# Designing a Minibinder for the *Shewanella* GAF Domain-Containing Protein

The target is a GAF domain-containing protein from *Shewanella*, and the binder is a 67-residue minibinder.

Target sequence: MMPFLQRALVNSLRKVSADLFFEVLNNELAKGYSIRLFTLTEIDHLGGQAKRIYSSAPKQYPIGGYKQIEINDWSKQVLEQGEAFIANTEKALSEVFFDHQLISSMGLGAVINWPVIVEGKVIGTVNILSSENSYLDCDLEQFEALYPWFVIAFSLPVLQESSL

Starting design: KKITFYDGDDEFLGEKEVDDSTSDFELLNFFFKVVKKKWKKKKDGESFLIYLRNAFIRMLENLAENN

Every structure described here, and every gain, loss or lack of effect, is a computer prediction and not a laboratory measurement.

## Helix 1 beside W149

The first mutant combined two changes, L28I and N67Q. L28, on the binder's first helix, lay against the target's W149 and I152. N67, in the loop at the binder's end, touched nothing on the target.

This mutant ranked better than the starting design and became the working design. I28 kept W149 and I152 and also reached the target's L5, while the binder's F31 now met I152. The binder's L49 lost its contact with S155. Isoleucine is as greasy as leucine but branches closer to the backbone, which may suit this hydrophobic patch. Q67 still touched nothing, though the two changes were not tested apart.

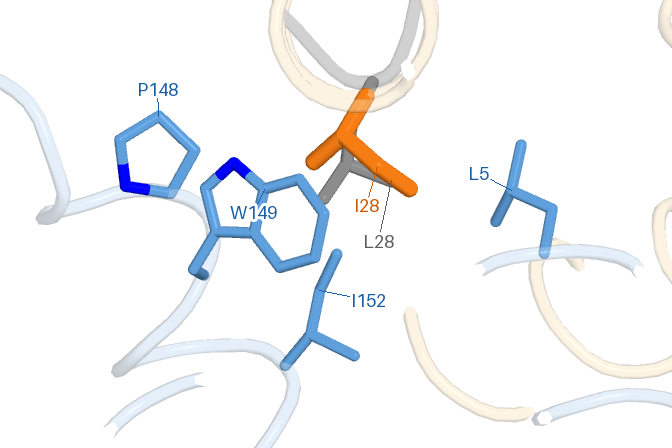
L28I, with the old side chain in gray, the new one in orange and target residues L5, P148, W149 and I152 in blue. In every panel, a dashed line is a polar contact in that particular model; the description keeps to bonds found in a majority of the models.

The next mutant carried one change, F25H, a turn earlier on helix 1. F25 sat against the target's E28, L146 and W149, so the change traded a hydrophobic ring for a smaller, more polar one.

It ranked far worse, and the working design stayed as it was. The model could not place the mutant reliably against the target, so there were no new contacts to read and the cause remains open.

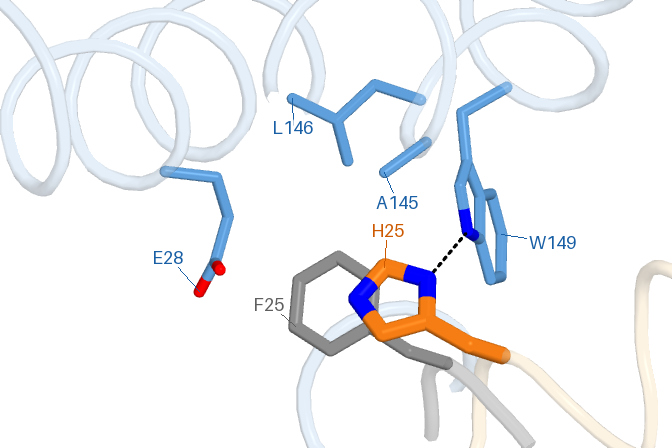
F25H, drawn with target residues E28, A145, L146 and W149.

## Both helices along P148 to S162

Four changes came together in the third mutant: F32K, L52M, R53K and F56Y. On helix 1, F32 touched the target's Y147, P148 and V151. On helix 2, L52 covered V151 and I152, F56 covered I152 and L156, and R53 lay along V158 and L159 with a hydrogen bond to S162.

The mutant was predicted to be strongly harmful and was set aside. No dependable placement emerged for any of the four new side chains. F32K is a plausible contributor, since it put a positive charge where a greasy ring had met P148 and V151, but the blame cannot be divided.

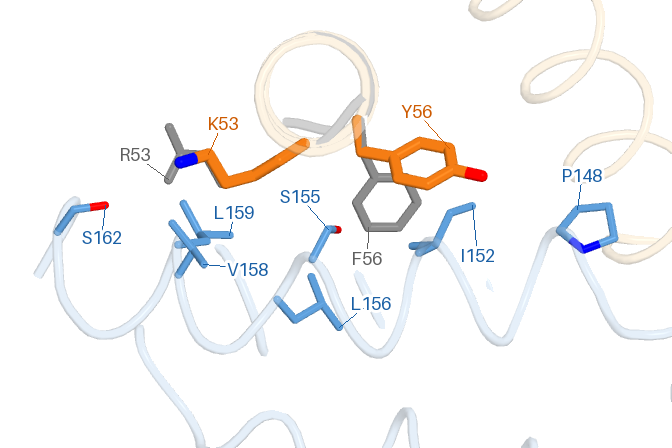
F56Y and R53K laid onto the earlier design's pose, with target residues P148, I152, S155, L156, V158, L159 and S162.

## The start of helix 1, near M2 and F4

D24N was tested alone. D24, near the start of helix 1, touched the target's M2, F4, L5 and W149, and its side chain formed a hydrogen bond with the backbone of F4. Asparagine is nearly the same size as aspartate but has no charge.

Predicted affinity fell, though less steeply than in the previous two mutants, and the change was not kept. N24 still met M2, F4 and W149, but the hydrogen bond and the contact with L5 were gone, and the binder's I28 lost L5 as well. The likely reason is that a neutral side chain held this spot less well than a charged one.

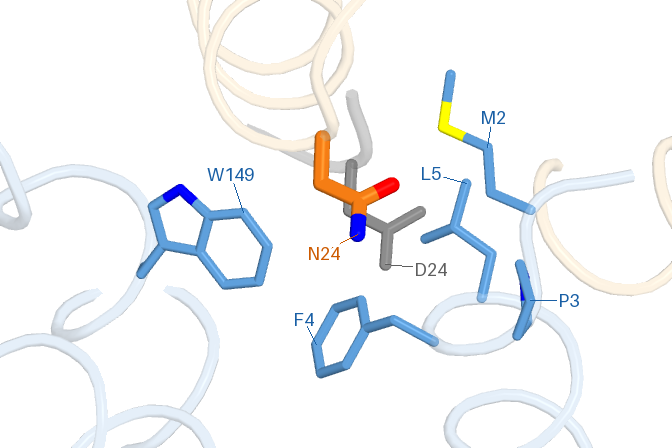
D24N, drawn with target residues M2, P3, F4, L5 and W149.

The following mutant paired D19S with F25H. D19, in the loop before helix 1, had no contact with the target. F25 still rested on E28, L146 and W149.

The pair ranked far worse, and the working design was retained. Once again the model gave no trustworthy position for either new residue, so the contacts cannot explain the drop.

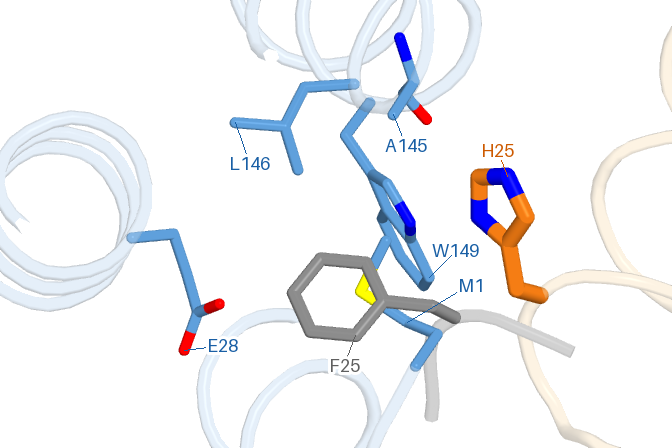
F25H from the D19S and F25H pair, drawn with target residues M1, E28, A145, L146 and W149.

## Both helices, from V118 to L159

Another mutant made four changes: I28L, F32Y, R53K and I57L. I28 touched the target's L5, W149 and I152, and F32 touched Y147, P148 and V151. R53 lay against V158 and L159 and hydrogen-bonded to S162, while I57 met L159.

This combination was predicted to be far weaker and was dropped. L28 kept only W149, Y32 kept only P148, K53 moved to S155, and L57 touched nothing. A new contact between the binder's L49 and V118 was the only gain. The broad loss of contact probably explains the result, but no single change can be held responsible.

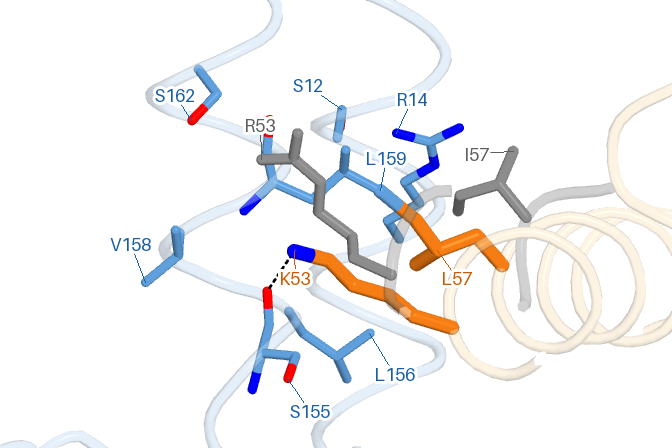
R53K and I57L, drawn with target residues S12, R14, S155, L156, V158, L159 and S162.

Next came F25Y, L27K, F48L and L49W in one mutant. F25 had its contacts with E28, L146 and W149. L27 covered the target's M2, F48 covered V118, and L49 covered I123.

The mutant ranked far worse and did not replace the working design. None of the new side chains could be positioned with any certainty. L27K may have hurt by setting a charge against the hydrophobic M2, but its three companions leave that unproven.

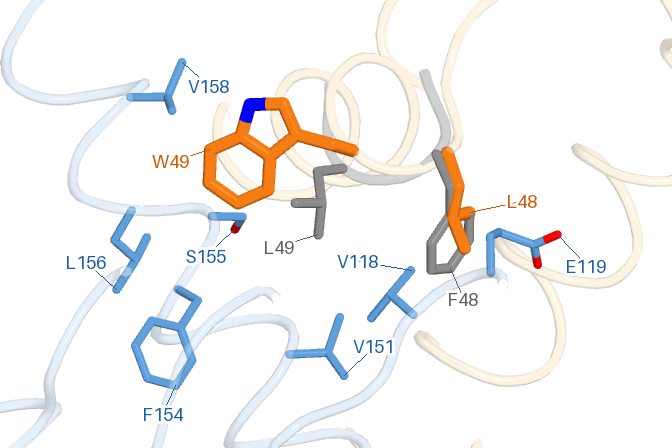
L49W and F48L laid onto the earlier design's pose, with target residues V118, E119, V151, F154, S155, L156 and V158.

F31Y then stood alone. F31, on helix 1, lay against the target's I152, and the change added a single hydroxyl group to its ring.

Even so, predicted affinity fell sharply, and phenylalanine stayed. The model no longer settled on a clear placement. One possible reason is that the hydroxyl put a polar group beside greasy I152.

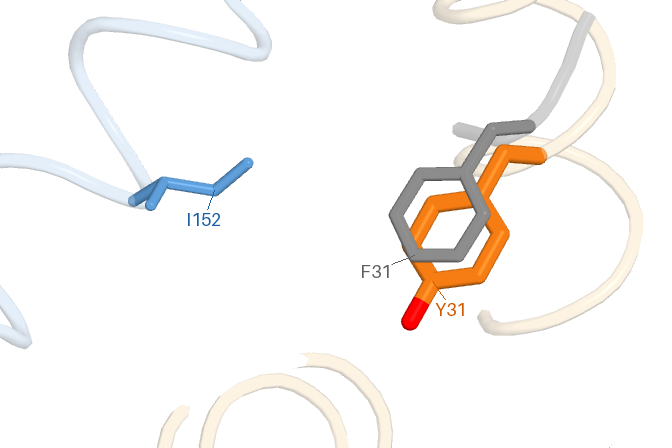
F31Y, drawn with target residue I152.

## Around E28 and R14

The next mutant held four changes: T4K, F25H, K42R and I57Y. T4, on the binder's first strand, and K42, in a loop, had no contact with the target. F25 met E28, L146 and W149, and I57 met L159.

The mutant ranked better and became the new working design. H25 kept L146 and gained a hydrogen bond to E28, though it lost W149. The side chain of Y57 hydrogen-bonded to the backbone of R14 and also lay against R14 and L156. Elsewhere, the binder's L49 regained S155 and F56 reached F21, while R53 lost V158 and L60 lost L9. I57Y is the likeliest source of the gain, since tyrosine offers both a ring and a hydroxyl, but it was not isolated. F25H had done badly by itself, so its success here seems to depend on its companions.

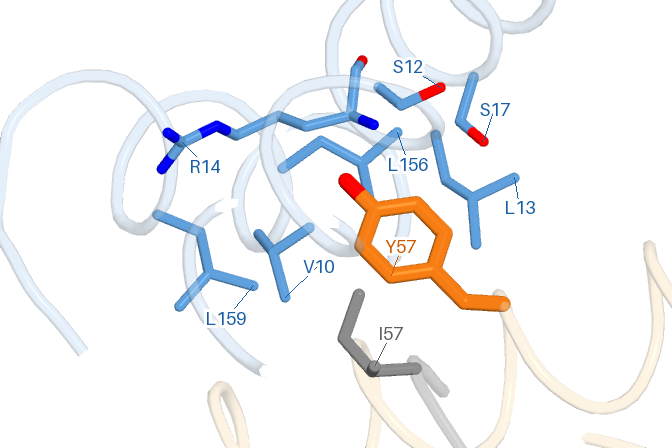
I57Y, drawn with target residues V10, S12, L13, R14, S17, L156 and L159.

From this new starting point, a mutant combined F48Y, L52A, Y57F and E61D, all on helix 2. F48 had only faint contact with the target's V118, E119 and V151. L52 covered V151 and I152, Y57 had its contacts with R14 and L156, and E61 touched L13.

The set was predicted to be severely harmful, and the working design was unchanged. No reliable placement was found. L52A removed much of a hydrophobic side chain and Y57F removed the hydroxyl that had bonded to R14's backbone. Either may have contributed.

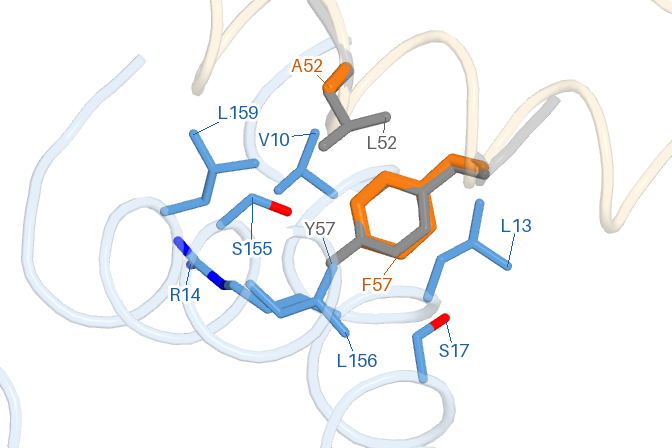
Y57F and L52A laid onto the earlier design's pose, with target residues V10, L13, R14, S17, S155, L156 and L159.

## Back to M2 and F4, then across to I123

D24N was tried again, now in the new working design. Here D24 touched only the target's W149.

The mutant ranked far worse and was not adopted. Oddly, N24 met more of the target than D24 had: M2, F4, L5 and W149. The whole binder shifted, bringing its L27 to L5 and its L60 to L9. Contacts therefore do not explain the fall. Loss of the negative charge is the one feature shared with the earlier test of D24N.

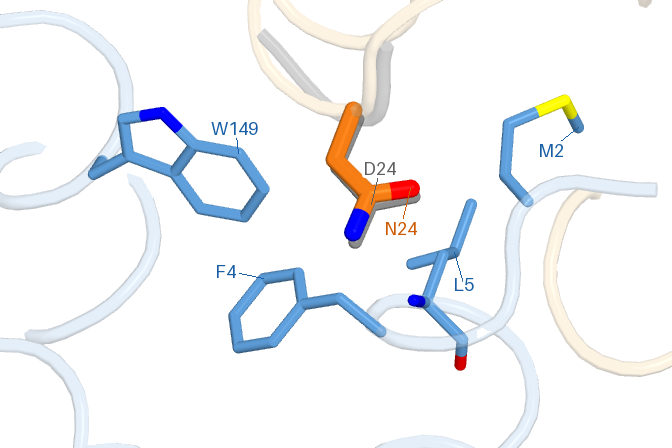
D24N, with the old binder laid onto the new pose and target residues M2, F4, L5 and W149.

L49Q and L60I followed as a pair on helix 2. L49 touched the target's I123 and S155, while L60 only grazed S17.

The pair ranked far worse and was rejected. Q49 kept I123 and formed a hydrogen bond to S155, and I60 moved to A8. Putting a polar amide in leucine's place may have cost more than the new hydrogen bond returned, although L60I could also have played a part.

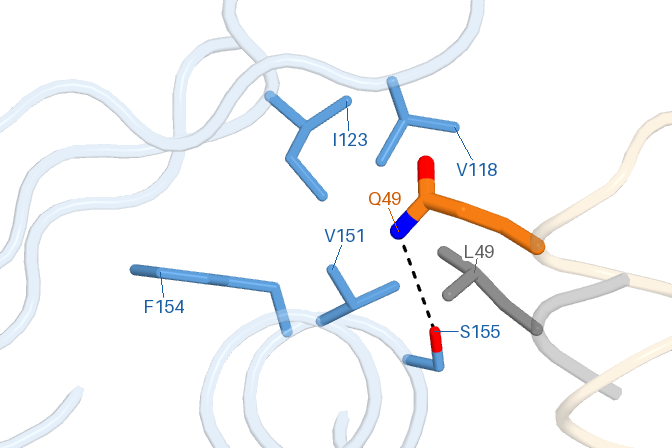
L49Q, drawn with target residues V118, I123, V151, F154 and S155.

## Helix 1 at Y147 and P148

F32L was a single change at the residue that lay against the target's Y147, P148 and V151.

Predicted affinity dropped heavily, so F32 was kept. L32 held P148 and V151 but lost Y147, and the binder shifted. H25 now hydrogen-bonded through its side chain to the backbone of A145, I28 touched P148, and K40 touched E119. In exchange, D24 lost W149, F31 lost I152 and F56 lost F21. Leucine is smaller and has no aromatic ring, which probably left this site less well filled.

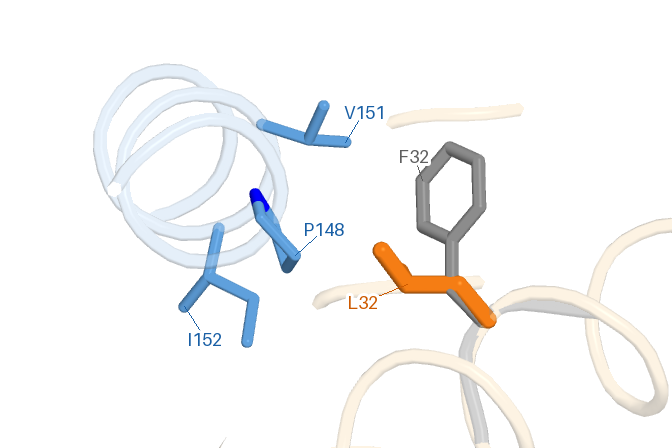
F32L, with the old binder laid onto the new pose and target residues P148, V151 and I152.

## Helix 2 at F21 and L156

R53E reversed the charge of a helix 2 residue that lay along the target's S155, L156 and L159.

This was predicted to be very damaging, and arginine remained. The model found no firm placement for E53. The switch from positive to negative, on a shorter side chain, is the probable cause.

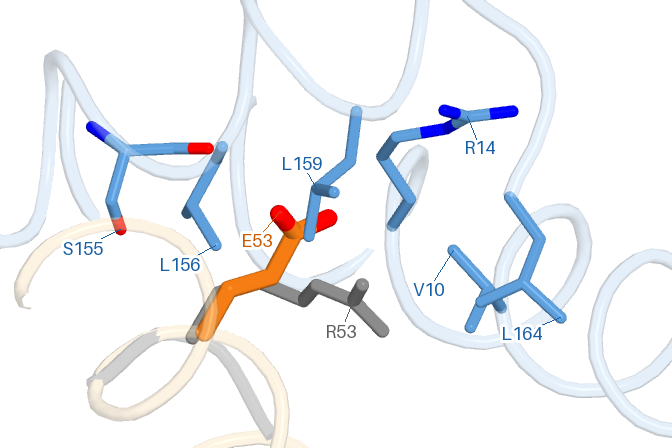
R53E laid onto the earlier design's pose, with target residues V10, R14, S155, L156, L159 and L164.

F56M was also tested alone. F56 nestled among the target's F21, I152 and L156.

The mutant ranked far worse, and the working design kept its phenylalanine. M56 had no dependable position. Methionine is hydrophobic too, so greasiness alone was apparently not enough, and the missing aromatic ring may be what mattered.

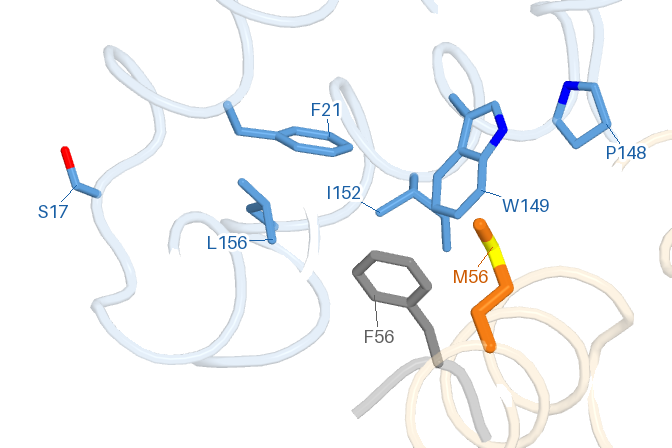
F56M, drawn with target residues S17, F21, P148, W149, I152 and L156.

## The outward side of helix 1

K33N replaced a lysine on helix 1 that had no contact with the target.

The mutant ranked better and became the working design. N33 touched nothing either, but D24 regained its side-chain hydrogen bond to the backbone of F4. How a change at position 33 would bring that about is not clear from the contacts.

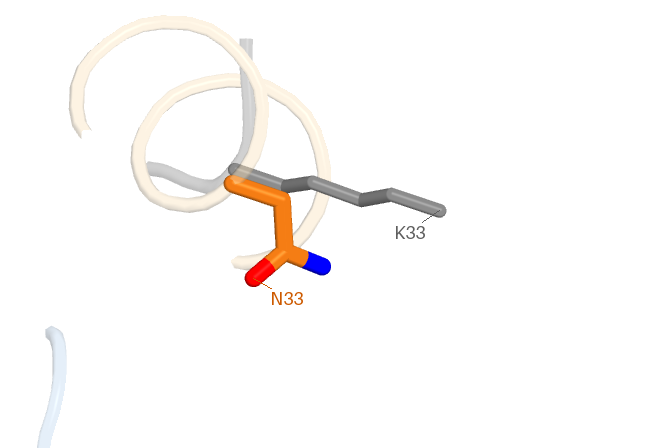
K33N, with no target residue close enough to be drawn.

## The finished interface

No further mutants were made, so this working design is the overall best. It differs from the starting design by T4K, F25H, L28I, K33N, K42R, I57Y and N67Q, and is predicted to be far better.

Final design: KKIKFYDGDDEFLGEKEVDDSTSDHELINFFFNVVKKKWKKRKDGESFLIYLRNAFYRMLENLAENQ

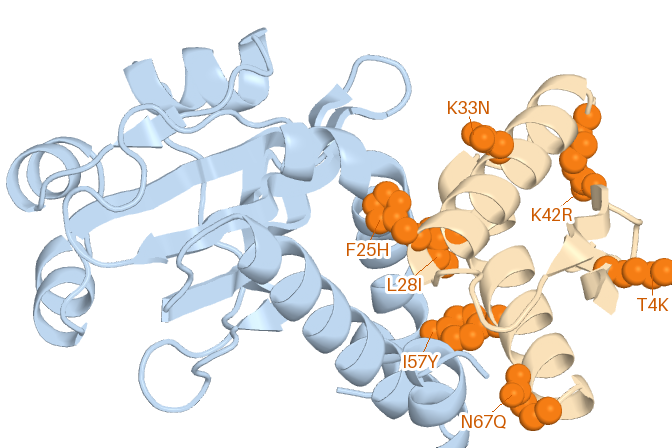
The whole final complex, with the target in pale blue, the binder in pale orange and the side chains that differ from the start as orange spheres.

## What this target wants from a binder

The predictions favor two helices that cover the target's hydrophobic strip from L146 to L159. On helix 1, positions 31 and 32 call for phenylalanine: F31Y and F32L each failed alone. Isoleucine at 28 suits W149 and I152, and leucine at 27 covers M2. Position 24 favors aspartate, since asparagine ranked worse in both single tests.

On helix 2, position 56 favors phenylalanine over methionine. Position 53 favors arginine: glutamate failed alone, and lysine appeared only in mutants that failed with other changes. Leucines at 49 and 52 look valuable, though their replacements were never tested alone. Tyrosine at 57 appears to suit R14 and L156, with the same caution.

Position 25 depends on context. Histidine did badly alone, yet was accepted alongside T4K, K42R and I57Y. Residues away from the interface can matter too, as K33N showed.

The predictions advise against placing polar or charged groups on the hydrophobic strip, trimming its aromatic rings, or judging a change by its number of contacts. The second D24N mutant gained contacts and still ranked far worse.